Designing a minibinder against a bacterial glycosyltransferase family 9 protein

The starting design is a minibinder of 78 residues whose three helices lie against a helix near the start of the target, a bacterial glycosyltransferase family 9 protein, and against a nearby loop.

Target sequence: MKDWSSMFDYLKFIYYLLRPKVRFIRRTSDAMGDNLLLSVSLQGLRQKYPKHRIIIESKWKDLFINNPNVDWVTKYHISTTSRHLLPKYKIVKDTTFSIYQQISSYVSKDRIFYPEMFLKKEEIQNAQKKYSFPYISICPQGKSTFSANRKEWGFDKFQQLRNYFPTIKFVQIGSKTDKLLNNTLDARGLKIRESASIIKNSLFFIGLEGGLMHLAKAVEKRSVIIYGGFILPEISQYEENLNIVNLVDCSPCFSSEEPHLDCLNKKCMNKISAEFVFEEIKKSFELELKF

Starting binder sequence: MIDDFVIELQSFSSSSSGGRSRSERDKRLLEIILKVLNKFLEELEEMRKKGKDSPELEEKIEFVKFLIELARERLAQF

The target helix presents a largely hydrophobic surface running from Trp4 to Leu18. The binder's second and third helices cover most of it, while its first helix meets target Tyr10. The first and second helices also reach the more polar target loop between Tyr76 and Arg83.

All structures here come from a model, and their effects on binding are computed rather than measured. Each trial mutates the running best, initially the starting design, and is compared with it.

1. Binder Leu29, in the second helix, rests on target Ser79. Binder Arg74, in the third, hydrogen-bonds to the backbone of target Leu18 and lies near the like charge of target Arg83. What is the expected binding outcome of L29Q with R74Y? Probably greatly diminished binding. The variant has no reliable placement on the target, so its contacts are unknown. Losing the arginine's hydrogen bond is a plausible cause, but this trial cannot separate the mutations. Both are dropped.

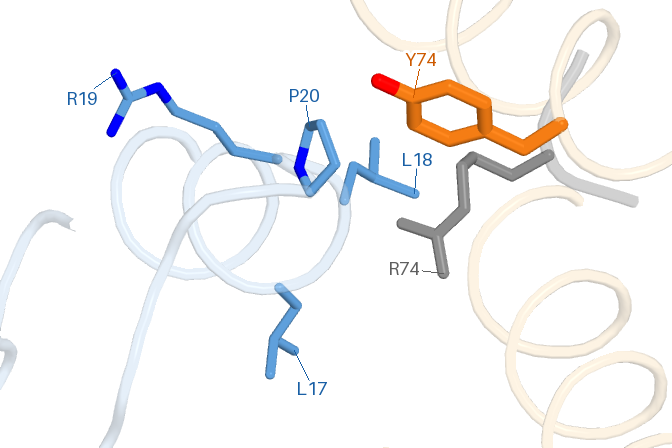
R74Y beside target Leu17, Leu18, Arg19 and Pro20, with the old side chain in gray, the new one in orange and target residues in blue. Each close-up shows one of several predicted models, with close polar atoms joined by dashes; the text goes by what most predictions agree on, which may be fewer bonds.

2. Binder Ile2, at the start of the first helix, only grazes target Met1. If we swap in I2L, does the binder hold onto the target any differently? Not really; predicted binding is about the same. The leucine settles against target Tyr76, but trading similar hydrophobic side chains at the edge of the site seems to matter little. Ile2 stays.

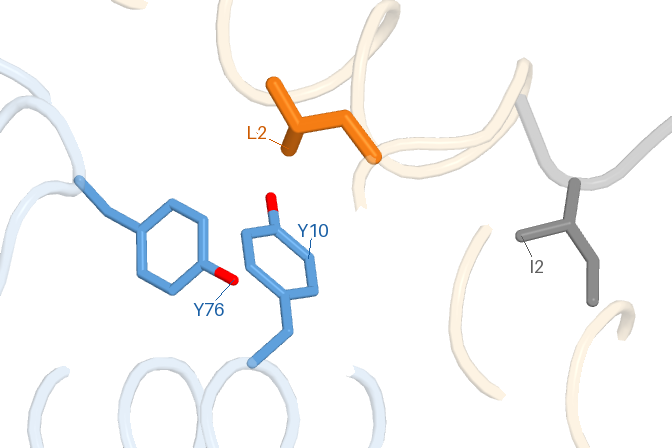
I2L with target Tyr10 and Tyr76, the old binder superimposed on the new pose.

3. Binder Ser13, in the first helix, sits against target His77 and Ser79, while binder Arg74 bonds to the backbone of target Leu18. Can you say whether S13A with R74V raises predicted binding? It doesn't; it lowers it sharply. No dependable bound arrangement emerges. Valine cannot supply a side-chain hydrogen bond, and the overlap with trial 1 casts suspicion on position 74, though this pair alone cannot settle the matter. Neither mutation is kept.

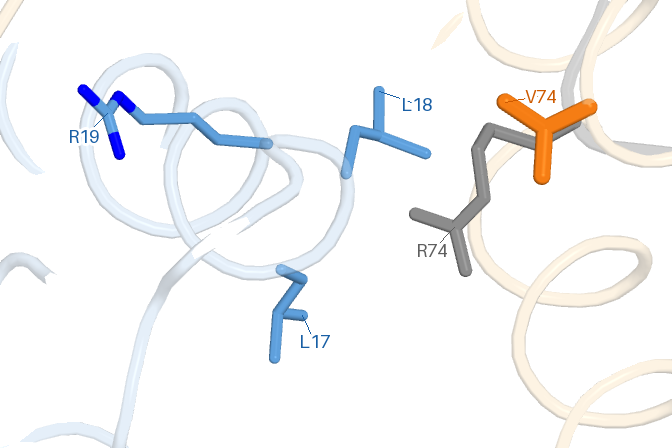
R74V with target Leu17, Leu18 and Arg19, the variant superimposed on the earlier design's pose.

4. Binder Arg74 meets the backbone of target Leu18 near the end of the target helix. What is the expected binding outcome of R74V alone? Probably much weaker binding. The binder's position again becomes uncertain, this time through a single mutation. Backbone carbonyls at the end of a helix often lack partners, so a long hydrogen-bond donor likely provides an anchor that outweighs any repulsion from target Arg83. Binder Arg74 stays.

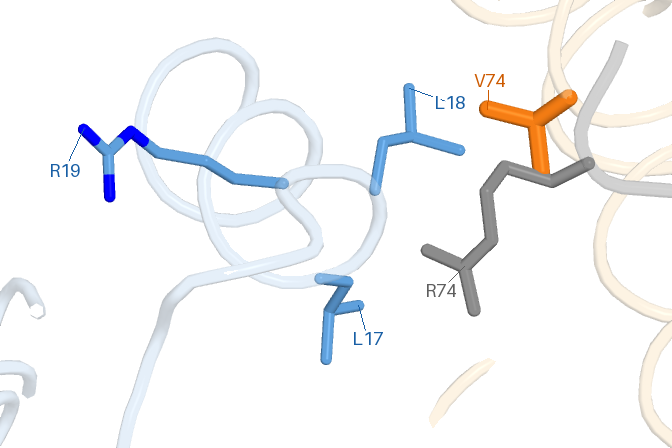
R74V next to target Leu17, Leu18 and Arg19.

5. Binder Asp3, in the first helix, brushes target Met1, and binder Phe63, in the third, lies on target Leu11. If we swap in D3L and F63W, does the binder hold on any differently? Yes, it is predicted to lose some hold. The leucine finds no consistent partner, while the tryptophan touches target Phe8 and Leu11. The contacts do not explain the decline; the larger ring may fit awkwardly, or the exposed position 3 may prefer a polar residue. Both mutations are discarded.

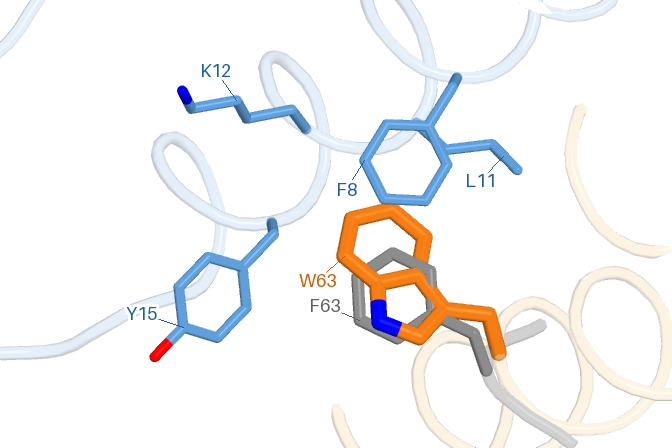
F63W among target Phe8, Leu11, Lys12 and Tyr15.

6. Binder Gln10, in the first helix, touches target Tyr76 and hydrogen-bonds to target Tyr10 and the backbone of His77. Binder Leu67, in the third, nestles among target Leu11, Tyr15 and Leu18. Does Q10R with L67M raise predicted binding? It doesn't; it lowers it greatly. The model cannot place this variant with confidence. Arginine may not reproduce the glutamine's bonding geometry, and flexible methionine may fit less snugly than leucine, but either could be responsible. The starting design remains the running best.

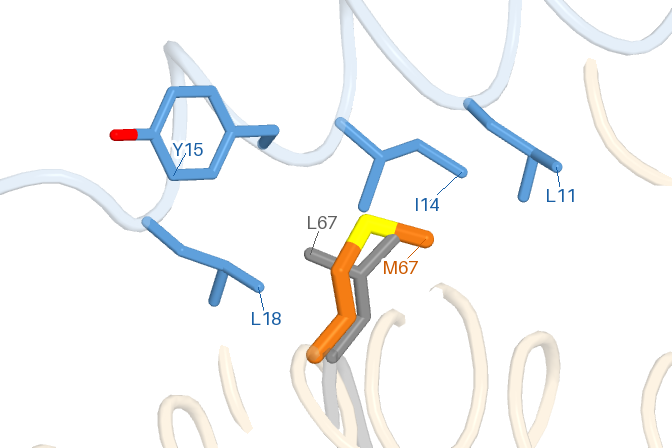
L67M among target Leu11, Ile14, Tyr15 and Leu18.

7. Binder Leu30, in the second helix, makes only glancing contact with target Leu18. What is the expected binding outcome of L30V? Probably improved binding. The smaller valine packs against that leucine. Elsewhere, binder Ile2 gains contact with target Met7, binder Glu56 meets target Trp4, and binder Asp26 hydrogen-bonds to target Ser82. In exchange, target Tyr10 loses its bond to binder Gln10 and its contact with binder Phe40, and binder Leu67 leaves target Leu18. Such scattered changes suggest that the shorter side chain lets the whole binder settle a little differently. L30V is carried forward in the running best.

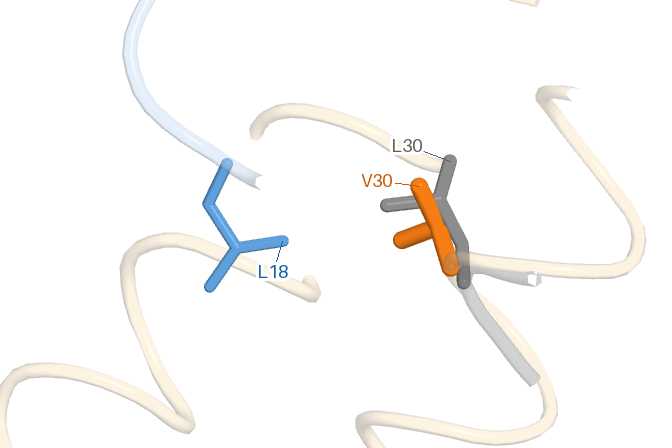
L30V beside target Leu18.

8. Binder Phe40, in the second helix, covers target Met7 and Leu11, and binder Leu70, in the third, touches target Tyr15 and Leu18. If we swap in F40W and L70I, does the grip change? Yes, the modelled grip weakens. Both new side chains keep the same partners, so the contacts offer no explanation. Tryptophan's bulk or isoleucine's branching near the backbone might disturb the fit. Neither is retained.

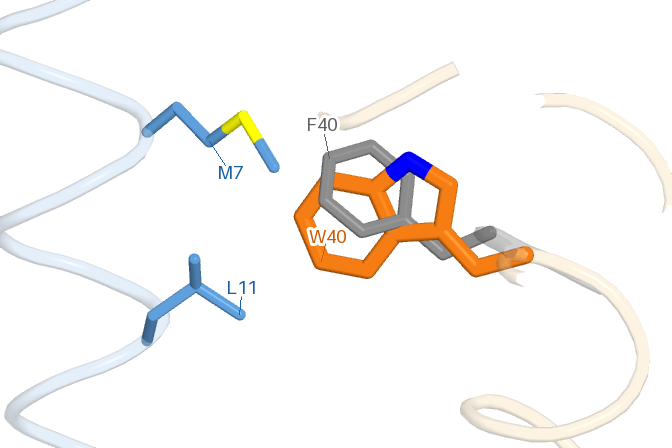
F40W with target Met7 and Leu11.

9. Binder Arg22, near the start of the second helix, leans on target Ser82. Can you say whether R22P raises binding? It doesn't; predicted binding is flat. Proline touches the same serine, suggesting that the arginine's charge contributes little. Proline is also often tolerated in a helix's first turn, where its missing backbone hydrogen is not needed. The running best is unchanged.

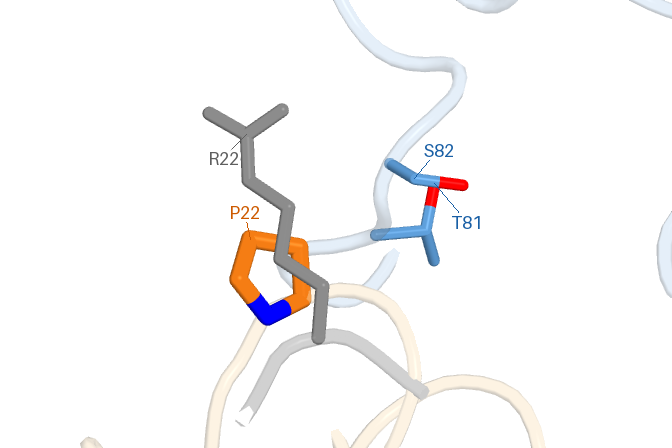
R22P next to target Thr81 and Ser82.

10. In the running best, which carries L30V, binder Ile2 rests on target Met7. What is the expected binding outcome of I2L in this setting? Probably unchanged binding. The leucine reaches target Met1, Met7 and Tyr10, and binder Arg22 picks up target Thr81. As in trial 2, extra contact at the rim appears to add little, and the mutation is left behind.

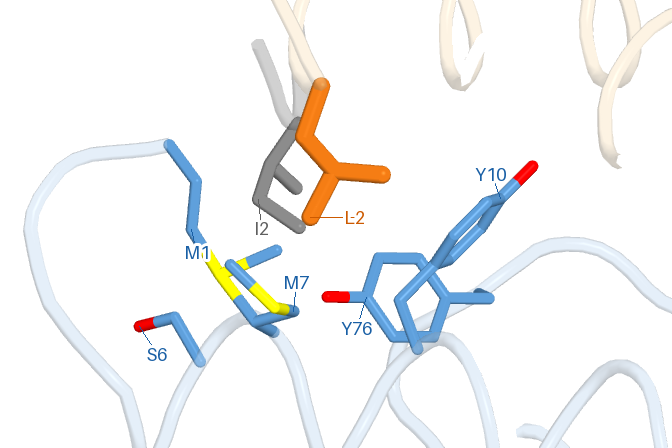
I2L with target Met1, Ser6, Met7, Tyr10 and Tyr76.

11. In the binder's third helix, Lys60 lies across target Trp4, Met7 and Phe8, while Phe63 now touches target Phe8 and Leu11. If we swap in K60A and F63I, does the binder hold on any differently? Yes, it is predicted to hold on better. Both smaller residues keep those partners, and binder Glu59 gains contact with target Phe8. Compact nonpolar side chains may let the helices nest more comfortably, and alanine also removes a charge from a hydrophobic patch. Neither mutation can be credited alone, and both join L30V in the running best.

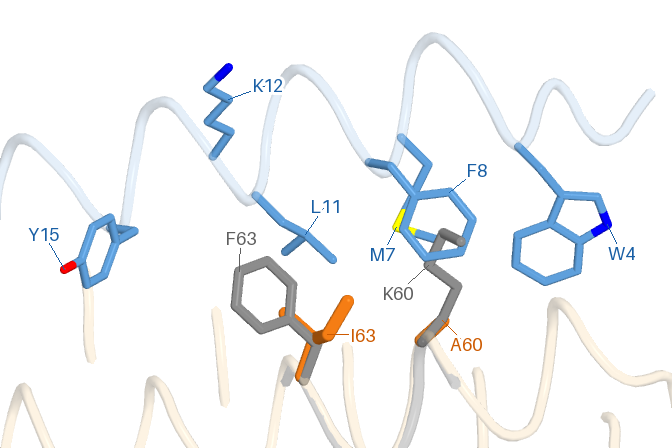
K60A and F63I facing target Trp4, Met7, Phe8, Leu11, Lys12 and Tyr15.

12. Binder Arg22 touches target Ser82, and binder Glu56, early in the third helix, touches target Trp4. Does R22I with E56P raise binding? It doesn't; computed binding stays level. The isoleucine keeps the serine contact, and the proline meets target Trp4 and Phe8. Both sites are near helix starts at the margins of the interface, which may explain their tolerance. The pair is not adopted.

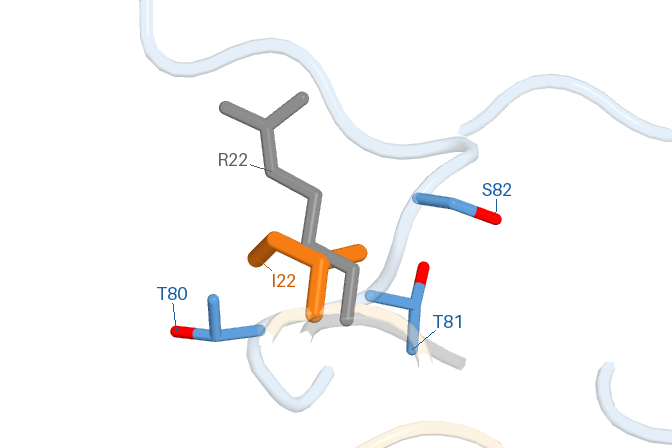
R22I beside target Thr80, Thr81 and Ser82.

13. Binder Ser13 still lies against target His77 and Ser79. What is the expected binding outcome of S13A by itself? Probably no real change. Alanine keeps both contacts. Binder Phe12 gains target Ser79 and binder Arg25 hydrogen-bonds to the backbone of target Thr80, while binder Asp26 loses target Thr81. The hydroxyl at position 13 seems dispensable, which fits R74V being the damaging mutation in trial 3. With no gain, the serine stays.

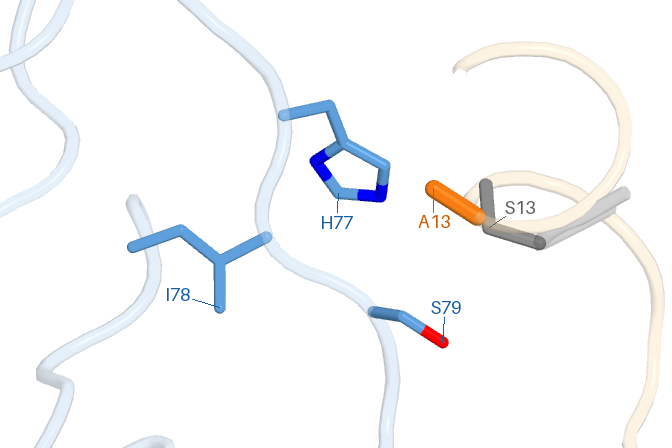
S13A with target His77, Ile78 and Ser79.

14. Binder Ser13 contacts target His77 and Ser79, and binder Glu59, in the third helix, contacts target Phe8. If we swap in S13T and E59L, is the hold any different? Not really; it is predicted to be much as before. The threonine shifts to target Ile78, while the leucine stays on target Phe8. The glutamate's carbon chain may already provide the useful packing, although opposing effects could also cancel. Neither mutation goes forward.

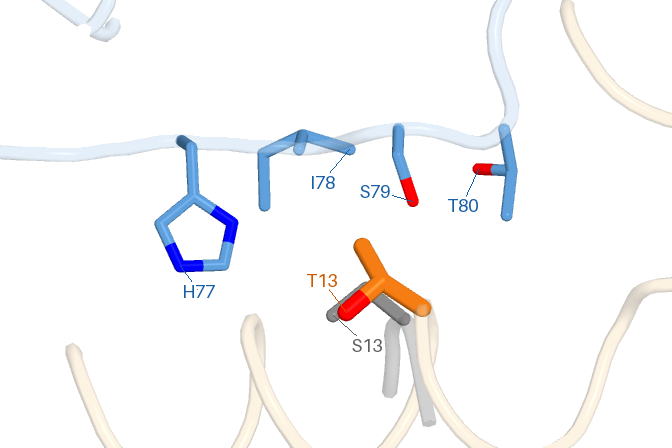
S13T alongside target His77, Ile78, Ser79 and Thr80.

15. Binder Leu9, in the first helix, presses on target Tyr10, and binder Leu67 now fits among target Leu11, Ile14 and Tyr15. Can you say whether L9R with L67Y raises predicted binding? It doesn't; it lowers it. The binder adopts a different pose, with the arginine just skimming target Lys88, Lys90, Gln102 and Ser105. The tyrosine keeps target Leu11 and Tyr15 but loses Ile14. Each mutation puts a larger, more polar group into a hydrophobic contact, so either might displace the binder. Both leucines stay.

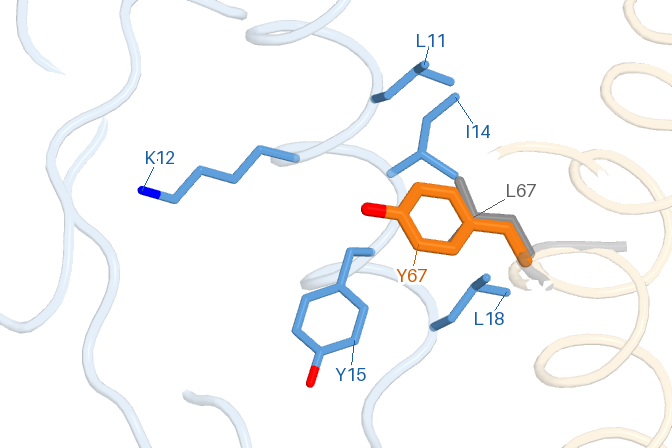
L67Y among target Leu11, Lys12, Ile14, Tyr15 and Leu18.

16. Binder Leu37, in the middle of the second helix, sits on target Ile14. What is the expected binding outcome of L37Y? Probably severely diminished binding. The model yields no trustworthy bound structure. This central position likely has room for leucine but not for a long, rigid ring tipped with a hydroxyl. The mutation is rejected.

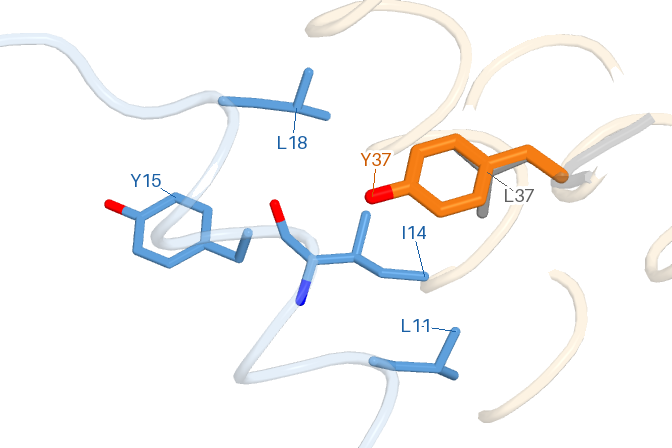
L37Y with target Leu11, Ile14, Tyr15 and Leu18, the variant superimposed on the earlier design's pose.

17. Binder Leu67 touches target Leu11, Ile14 and Tyr15, and binder Leu70, a turn further along, touches target Tyr15 and Leu18. If we swap in L67F and L70F, does the binder hold on any differently? Yes, it is predicted to lose much of its hold. The pose changes, and although binder Phe67 keeps the same partners, Phe70 has no lasting contact with the target. The rings may be too bulky for the original arrangement, though their separate effects are unknown. Neither is kept.

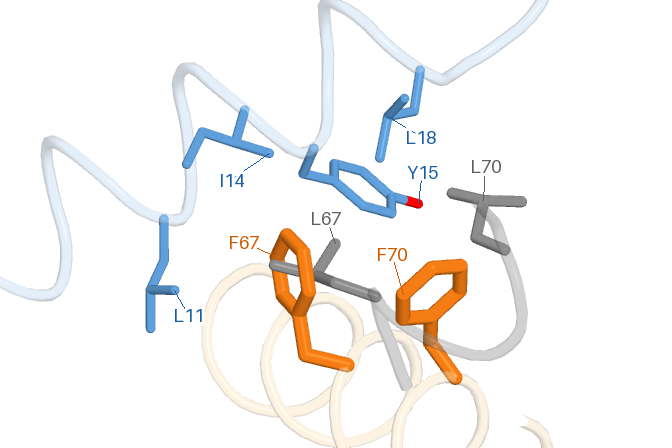
L67F and L70F facing target Leu11, Ile14, Tyr15 and Leu18.

The best design overall comes from trial 11 and carries L30V, K60A and F63I. It is predicted to bind better than the starting design, and its interface is modelled with confidence.

Final binder sequence: MIDDFVIELQSFSSSSSGGRSRSERDKRLVEIILKVLNKFLEELEEMRKKGKDSPELEEAIEIVKFLIELARERLAQF

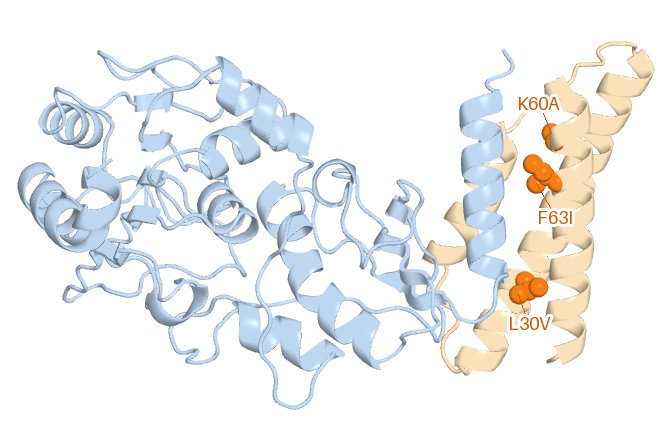
The whole final complex, with the target in pale blue, the binder in pale orange and the side chains changed by L30V, K60A and F63I as orange spheres.

The predictions favor a binder that covers the target's hydrophobic helix with closely fitting, mostly aliphatic side chains. Binder Ala60 and Ile63, favored as a pair, face the target patch of Trp4, Met7, Phe8 and Leu11, with binder Phe40 alongside. Binder Leu37, Leu67 and Leu70 cover the stretch from target Leu11 to Leu18, binder Val30 and Ile33 also meet target Leu18, and binder Leu9 rests on target Tyr10.

Around this core, the favored design keeps polar anchors. The best supported is binder Arg74, a long donor reaching the backbone of target Leu18. Binder Gln10 and Asp26 hydrogen-bond to the target loop at His77 and Ser82, though neither is tested alone. Binder positions 2, 13, 22, 56 and 59 accept the substitutions tried without predicted benefit, even when contacts are added.

The predictions argue most directly against removing binder Arg74 or putting tyrosine at position 37. Paired mutations also caution against larger aromatic side chains at binder positions 40, 63, 67 and 70, and against arginine at 9 or 10. Across the hydrophobic core, the modelled target favors a compact fit over added bulk.